Q: The target is an ArsR/SmtB family transcription factor from Halobacteria: MAQTHPPQRPDKTRAGPEETIQATELVALLDDEHAREIITAISEEAKAAREIVTECNSSRPTVYRRLNRLQEAGLVTTAMRYDSDGHHCKTFRLRYDSASIRLGADGLCCTVEASDS

The starting antibody Fv, numbered sequentially along each chain, is: VH: DVQLQESGPSLVKPSQTLSLTCSVTGDSIADKWWSWIRKFPGNRLEYMGYVYDPRNTFYNPSLKSRISITRDTSKNQYYLDLNSVTTEDTATYYCANDDLDYWGQGTLVTVSA VL: DIVLTQSPATLSVTPGNSVSLSCRASQSISDDLHWYQQKSHESPRLLIKYISERVSGIPSRFSGSGSGTDFTLSINSVETEDFGMYFCQQDYRKLQTFGGGTKLEIK

Folding the sequences together gives this model.
Amino acid sequence: MAQTHPPQRPDKTRAGPEETIQATELVALLDDEHAREIITAISEEAKAAREIVTECNSSRPTVYRRLNRLQEAGLVTTAMRYDSDGHHCKTFRLRYDSASIRLGADGLCCTVEASDS
Amino acid sequence: DVQLQESGPSLVKPSQTLSLTCSVTGDSIADKWWSWIRKFPGNRLEYMGYVYDPRNTFYNPSLKSRISITRDTSKNQYYLDLNSVTTEDTATYYCANDDLDYWGQGTLVTVSA
Amino acid sequence: DIVLTQSPATLSVTPGNSVSLSCRASQSISDDLHWYQQKSHESPRLLIKYISERVSGIPSRFSGSGSGTDFTLSINSVETEDFGMYFCQQDYRKLQTFGGGTKLEIK
Repeated sequence: MAQTHPPQRPDKTRAGPEETIQATELVALLDDEHAREIITAISEEAKAAREIVTECNSSRPTVYRRLNRLQEAGLVTTAMRYDSDGHHCKTFRLRYDSASIRLGADGLCCTVEASDS
Repeated sequence: DVQLQESGPSLVKPSQTLSLTCSVTGDSIADKWWSWIRKFPGNRLEYMGYVYDPRNTFYNPSLKSRISITRDTSKNQYYLDLNSVTTEDTATYYCANDDLDYWGQGTLVTVSA
Repeated sequence: DIVLTQSPATLSVTPGNSVSLSCRASQSISDDLHWYQQKSHESPRLLIKYISERVSGIPSRFSGSGSGTDFTLSINSVETEDFGMYFCQQDYRKLQTFGGGTKLEIK
């Protein structure tokens, strides 16, 4: 049910950069089995797409499509990695450590918390 | 502008190994995934598997004990080996890229005594 | 294995009429559903990817719709060059699968 509310004040007790994402958008992204597989695969370290494909039970095009969705939503970012052989490849990492959804008088509010580095 | 072409025998005897080559032009096969698909009489399509490199392959579980997909980047070719064939393996065999939007012409392989 | 069931098995149509081809998945496959055309003595041709994204060069009379488990390929004003086999395919899993096909033939 769509409901008009006053703008919700930011929670000033949160640490690090404060960003908002639509709660329904985040839930839809995380409802995707392969999006969750990707998040798990890169949760502890950045990985190249070929490494992520190996850990997911999906086709390469499907993994890339989910990676693009996660990147467009701002949940994943990229960097270049050089192998010892001089080759380089794009790697993917989570931009945020956590997401919080709050239920309140103003409806659903979703915030994400960035990694410290 | 990628082009794929299957080659190999059109007739294989039961119990032998079916061996096919896919020659790729217009792109390097390195750092990409490459597939084999077959179409049985009666229009049933079956995905057989893919190769990226020797450590990164996938095989249809129904074929896993009999199938091998390999590559040779110096020749820009990849290969299908299917062991211990029976008449049930009679089909048109296609090579294709991983998006399945570029396909070879297909080669009919008949398994018959 | 994810089973894709296509119906009808054969569809007879007079050129100029419109048709719809059905594909049902045995489980949700999100939007990872694609449509191919295969004419006699030709390789499969990708028409539509991800339910509704028409591949470059495919006529606008082809369109796709659906979600989750139920998918439809629509052909508005069928032309004589459209007759042949149509397959749906999923790549939601590494074990990709195809539907059994619908033969579109002249009435």

A: All structures and outcomes here are computed, so the verdicts reflect predicted interface scores and not measured affinities.

Q: The first mutant is light D31E. The aspartate forms salt bridges with target R65, R66 and R69. What happens?

A: Predicted binding is improved, and this becomes the baseline. Glutamate bridges only R65 and R69, but its extra reach may give a better pairing geometry.

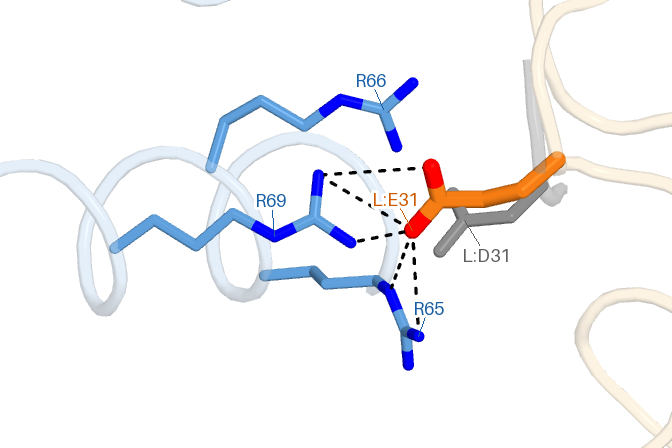
Light D31E beside target R65, R66 and R69, with the old side chain gray, the new one orange and target residues blue. In every panel, a dashed line is a polar contact in that particular model; only those that persist from model to model count as bonds in the text.

Q: Light E53 also pairs with target R65. What about light E53W?

A: Predicted affinity falls. Tryptophan finds no lasting contact, and the lost charge pair is the likely cost.

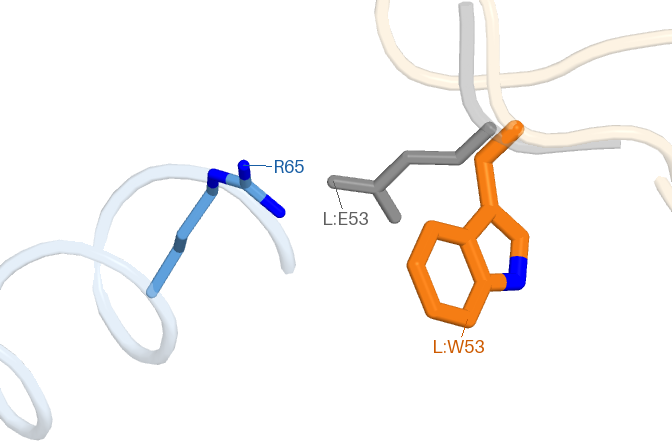
Light E53W with target R65.

Q: What does light R93P do, replacing an arginine that bridges to target E33?

A: It is predicted to impair binding severely. Proline only grazes target H34 and N57 through S59. Losing E33 probably hurts, and proline may also distort the loop.

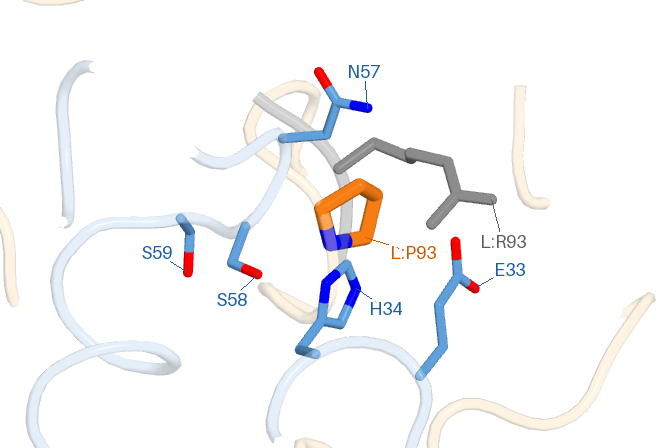
Light R93P near target E33, H34 and N57 through S59.

Q: And light S30D, where serine hydrogen-bonds to target R66?

A: That mutant is inferior by the score. Aspartate forms a salt bridge with R66 but sits near target D32, whose repulsion may outweigh the gain.

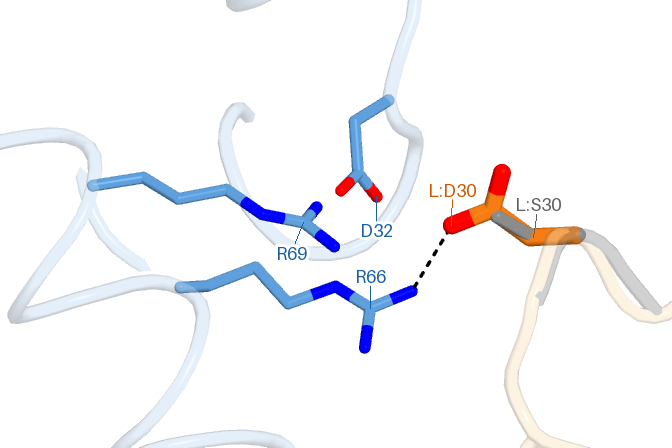
Light S30D with target D32, R66 and R69.

Q: Next, heavy T57I comes with light L33F, D91N and Q96R. The first two sites have no steady contact. Light D91 hydrogen-bonds to target S58, S59 and T62, and light Q96 brushes S59.

A: Together they are expected to enhance affinity, and all four enter the baseline. Light N91 makes backbone hydrogen bonds with target S59 and T62, light R96 rests against S59, and light E31 now bridges target R66 too. No single edit can take the credit.

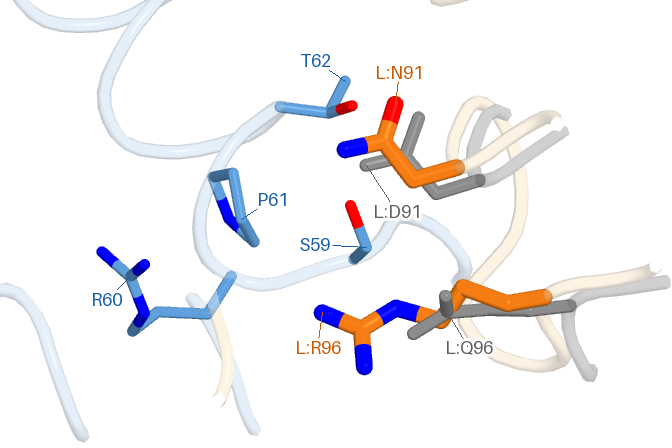
Light D91N and Q96R beside target S59 through T62.

Q: Light Y50 lies against target R65. How does light Y50I fare?

A: Predicted binding is essentially unchanged, so the baseline keeps tyrosine. Isoleucine also packs against R65, suggesting the ring is dispensable, though light E53 loses its salt bridge.

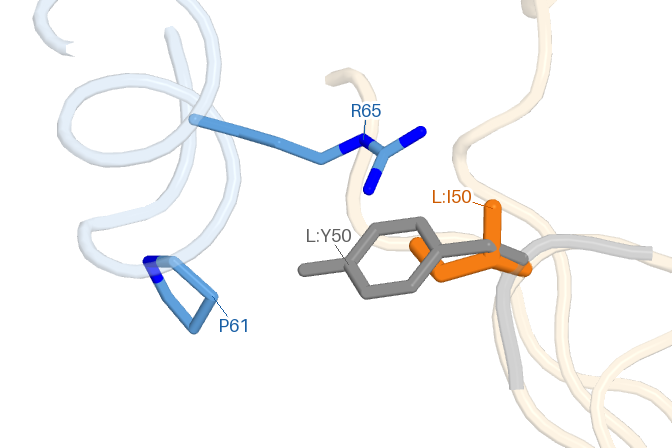
Light Y50I with target P61 and R65.

Q: Suppose heavy Y52K joins light S30T, E31Y and R93Q. The old residues contact, respectively, target R50, R66, the R65/R66/R69 cluster and E33.

A: Predicted affinity falls sharply. No reliable bound arrangement emerges, so contacts cannot explain it, although removing salt bridges at two sites is a plausible cause.

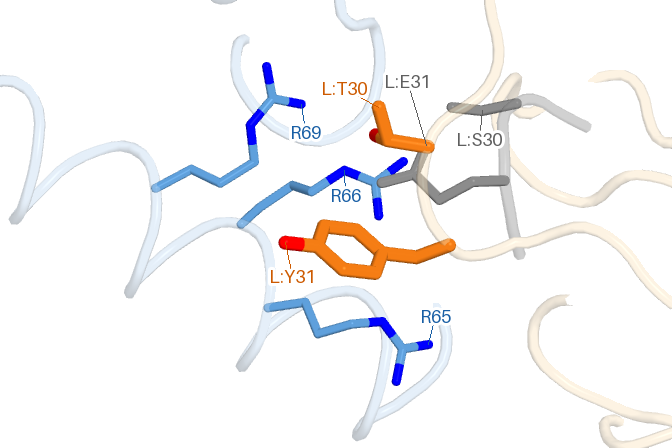
Light E31Y and S30T with target R65, R66 and R69.

Q: What about light E31W alone, replacing the glutamate that bridges those three target arginines?

A: Predicted binding is greatly reduced, and again the complex cannot be placed with confidence. The positive cluster seems to favor an acid over a bulky, neutral ring.

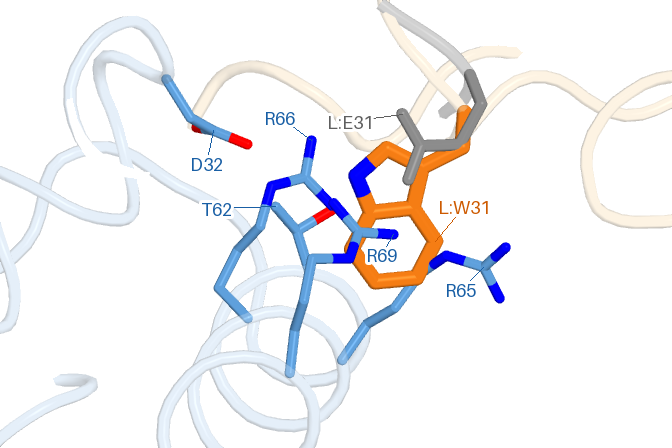
Light E31W laid onto the baseline's pose, near target R65, R66 and R69.

Q: Now take light I29V, F33L, N91Q and R96L. The first two sites lack steady contacts, light N91 bonds with target S59 and T62, and light R96 leans on S59.

A: This mutant is far inferior by the score. Light Q91 keeps the backbone bonds and reaches target P61, but light L96 hardly meets S59, and light E31 loses target R66. Those losses may matter, though the edits cannot be separated.

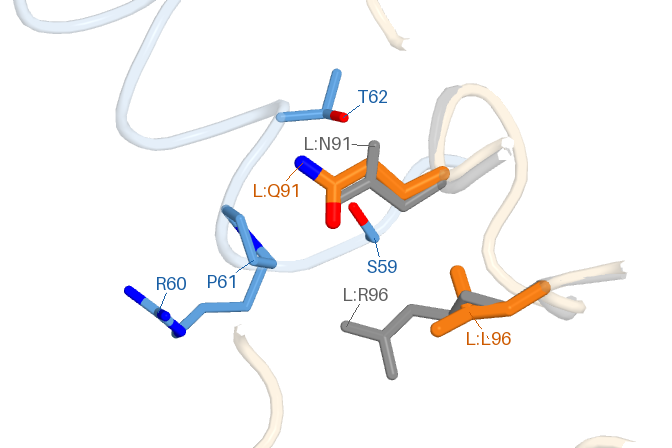
Light N91Q and R96L beside target S59 through T62.

Q: Light R93Y replaces the arginine paired with target E33. What follows?

A: Predicted affinity rises, and tyrosine joins the baseline. It hydrogen-bonds to E33 and packs against both E33 and target H34, while light Y92 settles against target D32. Keeping a polar link while adding ring packing probably more than repays the lost salt bridge.

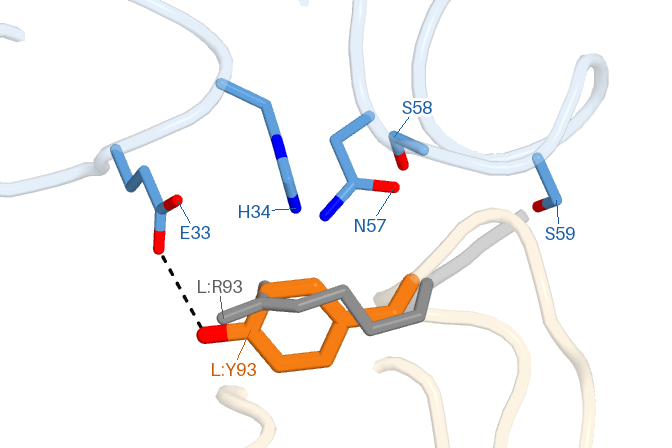
Light R93Y near target E33, H34 and N57 through S59.

Q: Light K94 hydrogen-bonds to the backbone of target V53, C56 and N57, and lies along N57 and S58. What does light K94L do?

A: It is expected to reduce affinity greatly. Leucine keeps the packing and the backbone bond to N57, but its side chain cannot donate hydrogen bonds to V53 and C56. Those bonds, at the end of a target helix, appear important.

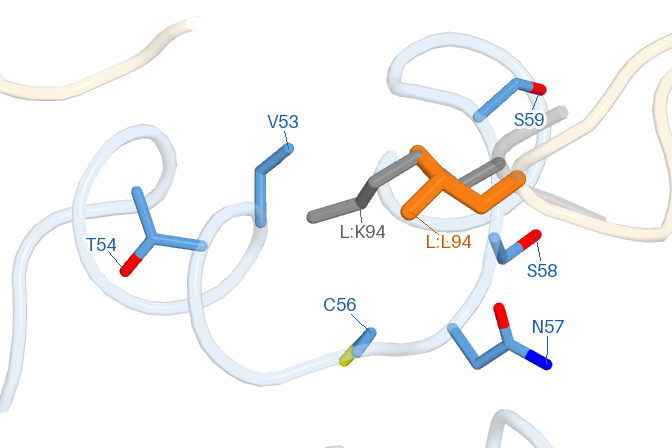
Light K94L with target V53, C56, N57 and S58.

Q: And light K94R, replacing that same lysine?

A: Predicted binding is about the same, so lysine stays. Arginine preserves those bonds and adds one to the backbone of target T54, supporting the need for a donor. Both mutants here lose the bond from heavy N56 to T54, so that loss alone is unlikely to explain leucine's result.

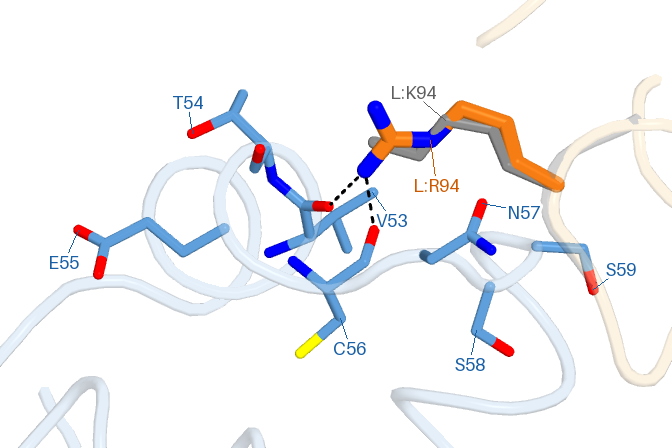
Light K94R beside target V53 through S59.

Q: Light N91 makes backbone hydrogen bonds with target S59 and T62. How does light N91Y compare?

A: It is predicted to impair binding. The bonds survive and tyrosine adds packing against S59 and target P61, while light E53 loses target R65. The contacts offer no clear explanation.

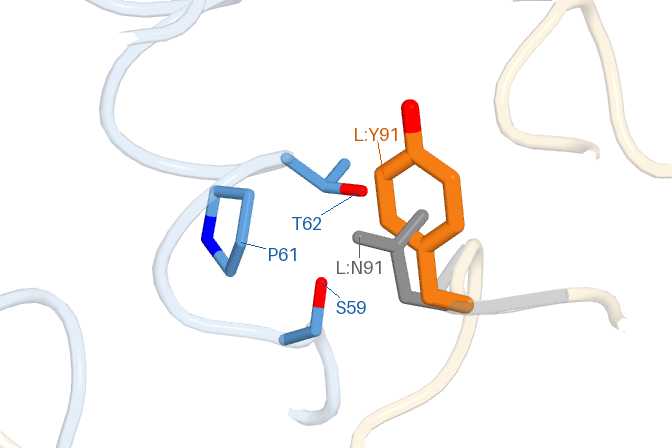
Light N91Y with target S59, P61 and T62.

Q: Light Y92 packs against target D32 and H34, and its hydrogen bonds include ones to D32 and the backbone of target E33. What about light Y92F?

A: Predicted binding is reduced. Phenylalanine packs against E33 and H34, but both those bonds vanish, as does a backbone bond with target S58. The hydroxyl probably anchors the ring at this acidic patch.

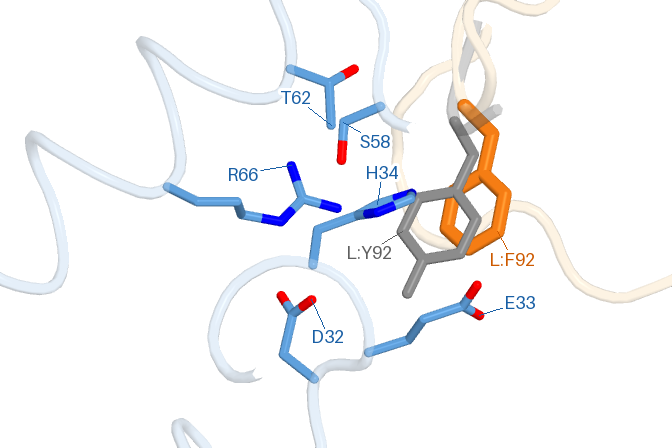
Light Y92F near target D32, E33, H34 and S58.

Q: Consider heavy D98E and D99E with light S30I and D32E. Both heavy aspartates pair with target R60. Both light residues contact target R66, and light D32 also meets target T62.

A: Predicted affinity falls steeply. Heavy E98 keeps R60, but heavy E99 loses it. Light I30 lies against target D32, and light E32 bridges target R65 and R66 while light E53 loses R65. Charge is conserved, so reach and shape may be responsible, but no edit is isolated.

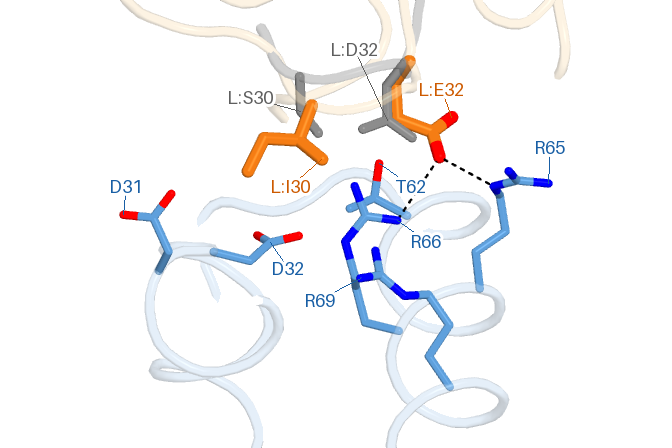
Light D32E and S30I with target D32, T62, R65 and R66.

Q: What of heavy Y52W and D98G with light E31K and Y93E? In order, the old residues touch target R50, R60, the arginine cluster, and E33 with H34.

A: The combination is predicted to impair binding greatly. Heavy W52 packs more widely, but both salt bridges to R60 disappear, and light K31 and E93 only skim the target. Placing lysine by arginines and glutamate near target E33 probably contributes.

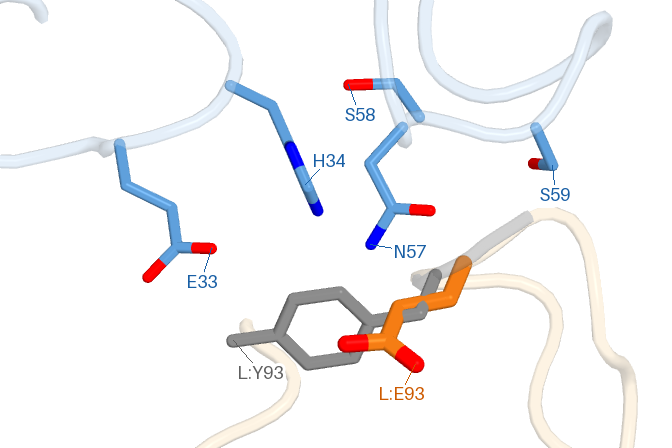
Light Y93E near target E33, H34 and N57 through S59.

Q: Another mutant combines heavy W33Y with light N91D, Y93S and L95P. Heavy W33 rests on target R50 and R60, light N91 bonds with target S59 and T62, light Y93 holds target E33 and H34, and light L95 has no steady contact.

A: By the score, it is far inferior. Heavy Y33 and light D91 keep their sites' contacts, but light S93 lets go of E33, and light Y92 loses some packing and hydrogen bonds. The missing ring or a loop reshaped by proline could be responsible.

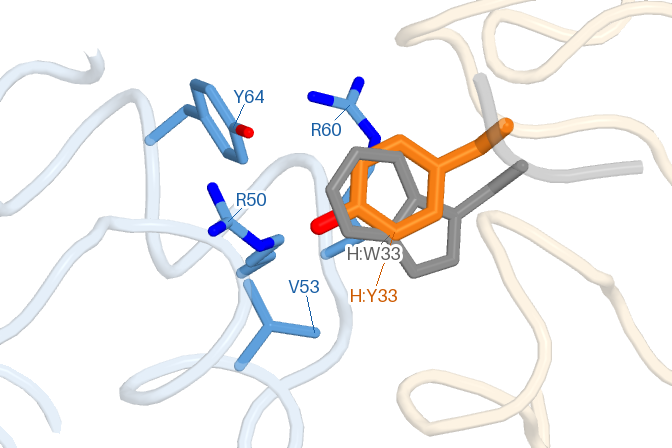
Heavy W33Y with target R50, V53, R60 and Y64.

Q: Which design is best overall?

A: The baseline carrying heavy T57I and light D31E, L33F, D91N, R93Y and Q96R. It is far superior to the start by the score, with a confidently predicted interface.

Its sequence is: VH: DVQLQESGPSLVKPSQTLSLTCSVTGDSIADKWWSWIRKFPGNRLEYMGYVYDPRNIFYNPSLKSRISITRDTSKNQYYLDLNSVTTEDTATYYCANDDLDYWGQGTLVTVSA VL: DIVLTQSPATLSVTPGNSVSLSCRASQSISEDFHWYQQKSHESPRLLIKYISERVSGIPSRFSGSGSGTDFTLSINSVETEDFGMYFCQQNYYKLRTFGGGTKLEIK

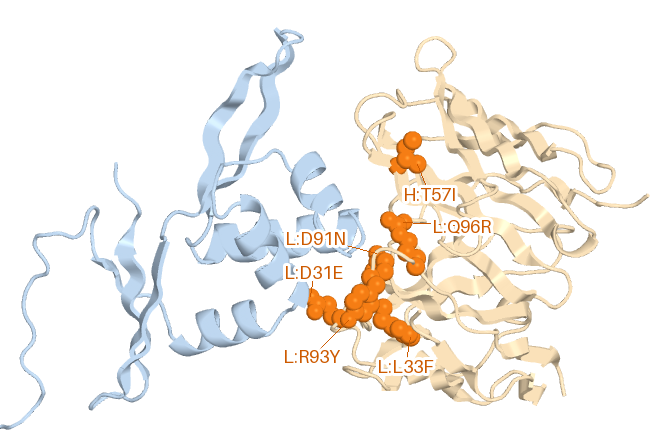
The final complex, with the target pale blue, the binder pale orange and side chains that differ from the start as orange spheres.

Q: What does this target want from a binder?

A: The predictions favor well-placed acids facing its arginines: light E31, D32 and E53 at the target's R65/R66/R69 cluster, and heavy D98 and D99 at target R60. Heavy W33 and Y52 add aromatic packing against target R50, though these heavy positions change only in combinations.

In light CDR-L3, they favor tyrosines at 92 and 93, which both pack and hydrogen-bond along target D32, E33 and H34. Light 94 suits lysine or arginine, donating bonds to the target backbone, and light 91 seems to prefer a compact polar residue.

They argue against bulky rings at light 31, 53 or 91, an acid at light 30, removing the hydroxyl at light 92, proline at light 93, and a nonpolar side chain at light 94.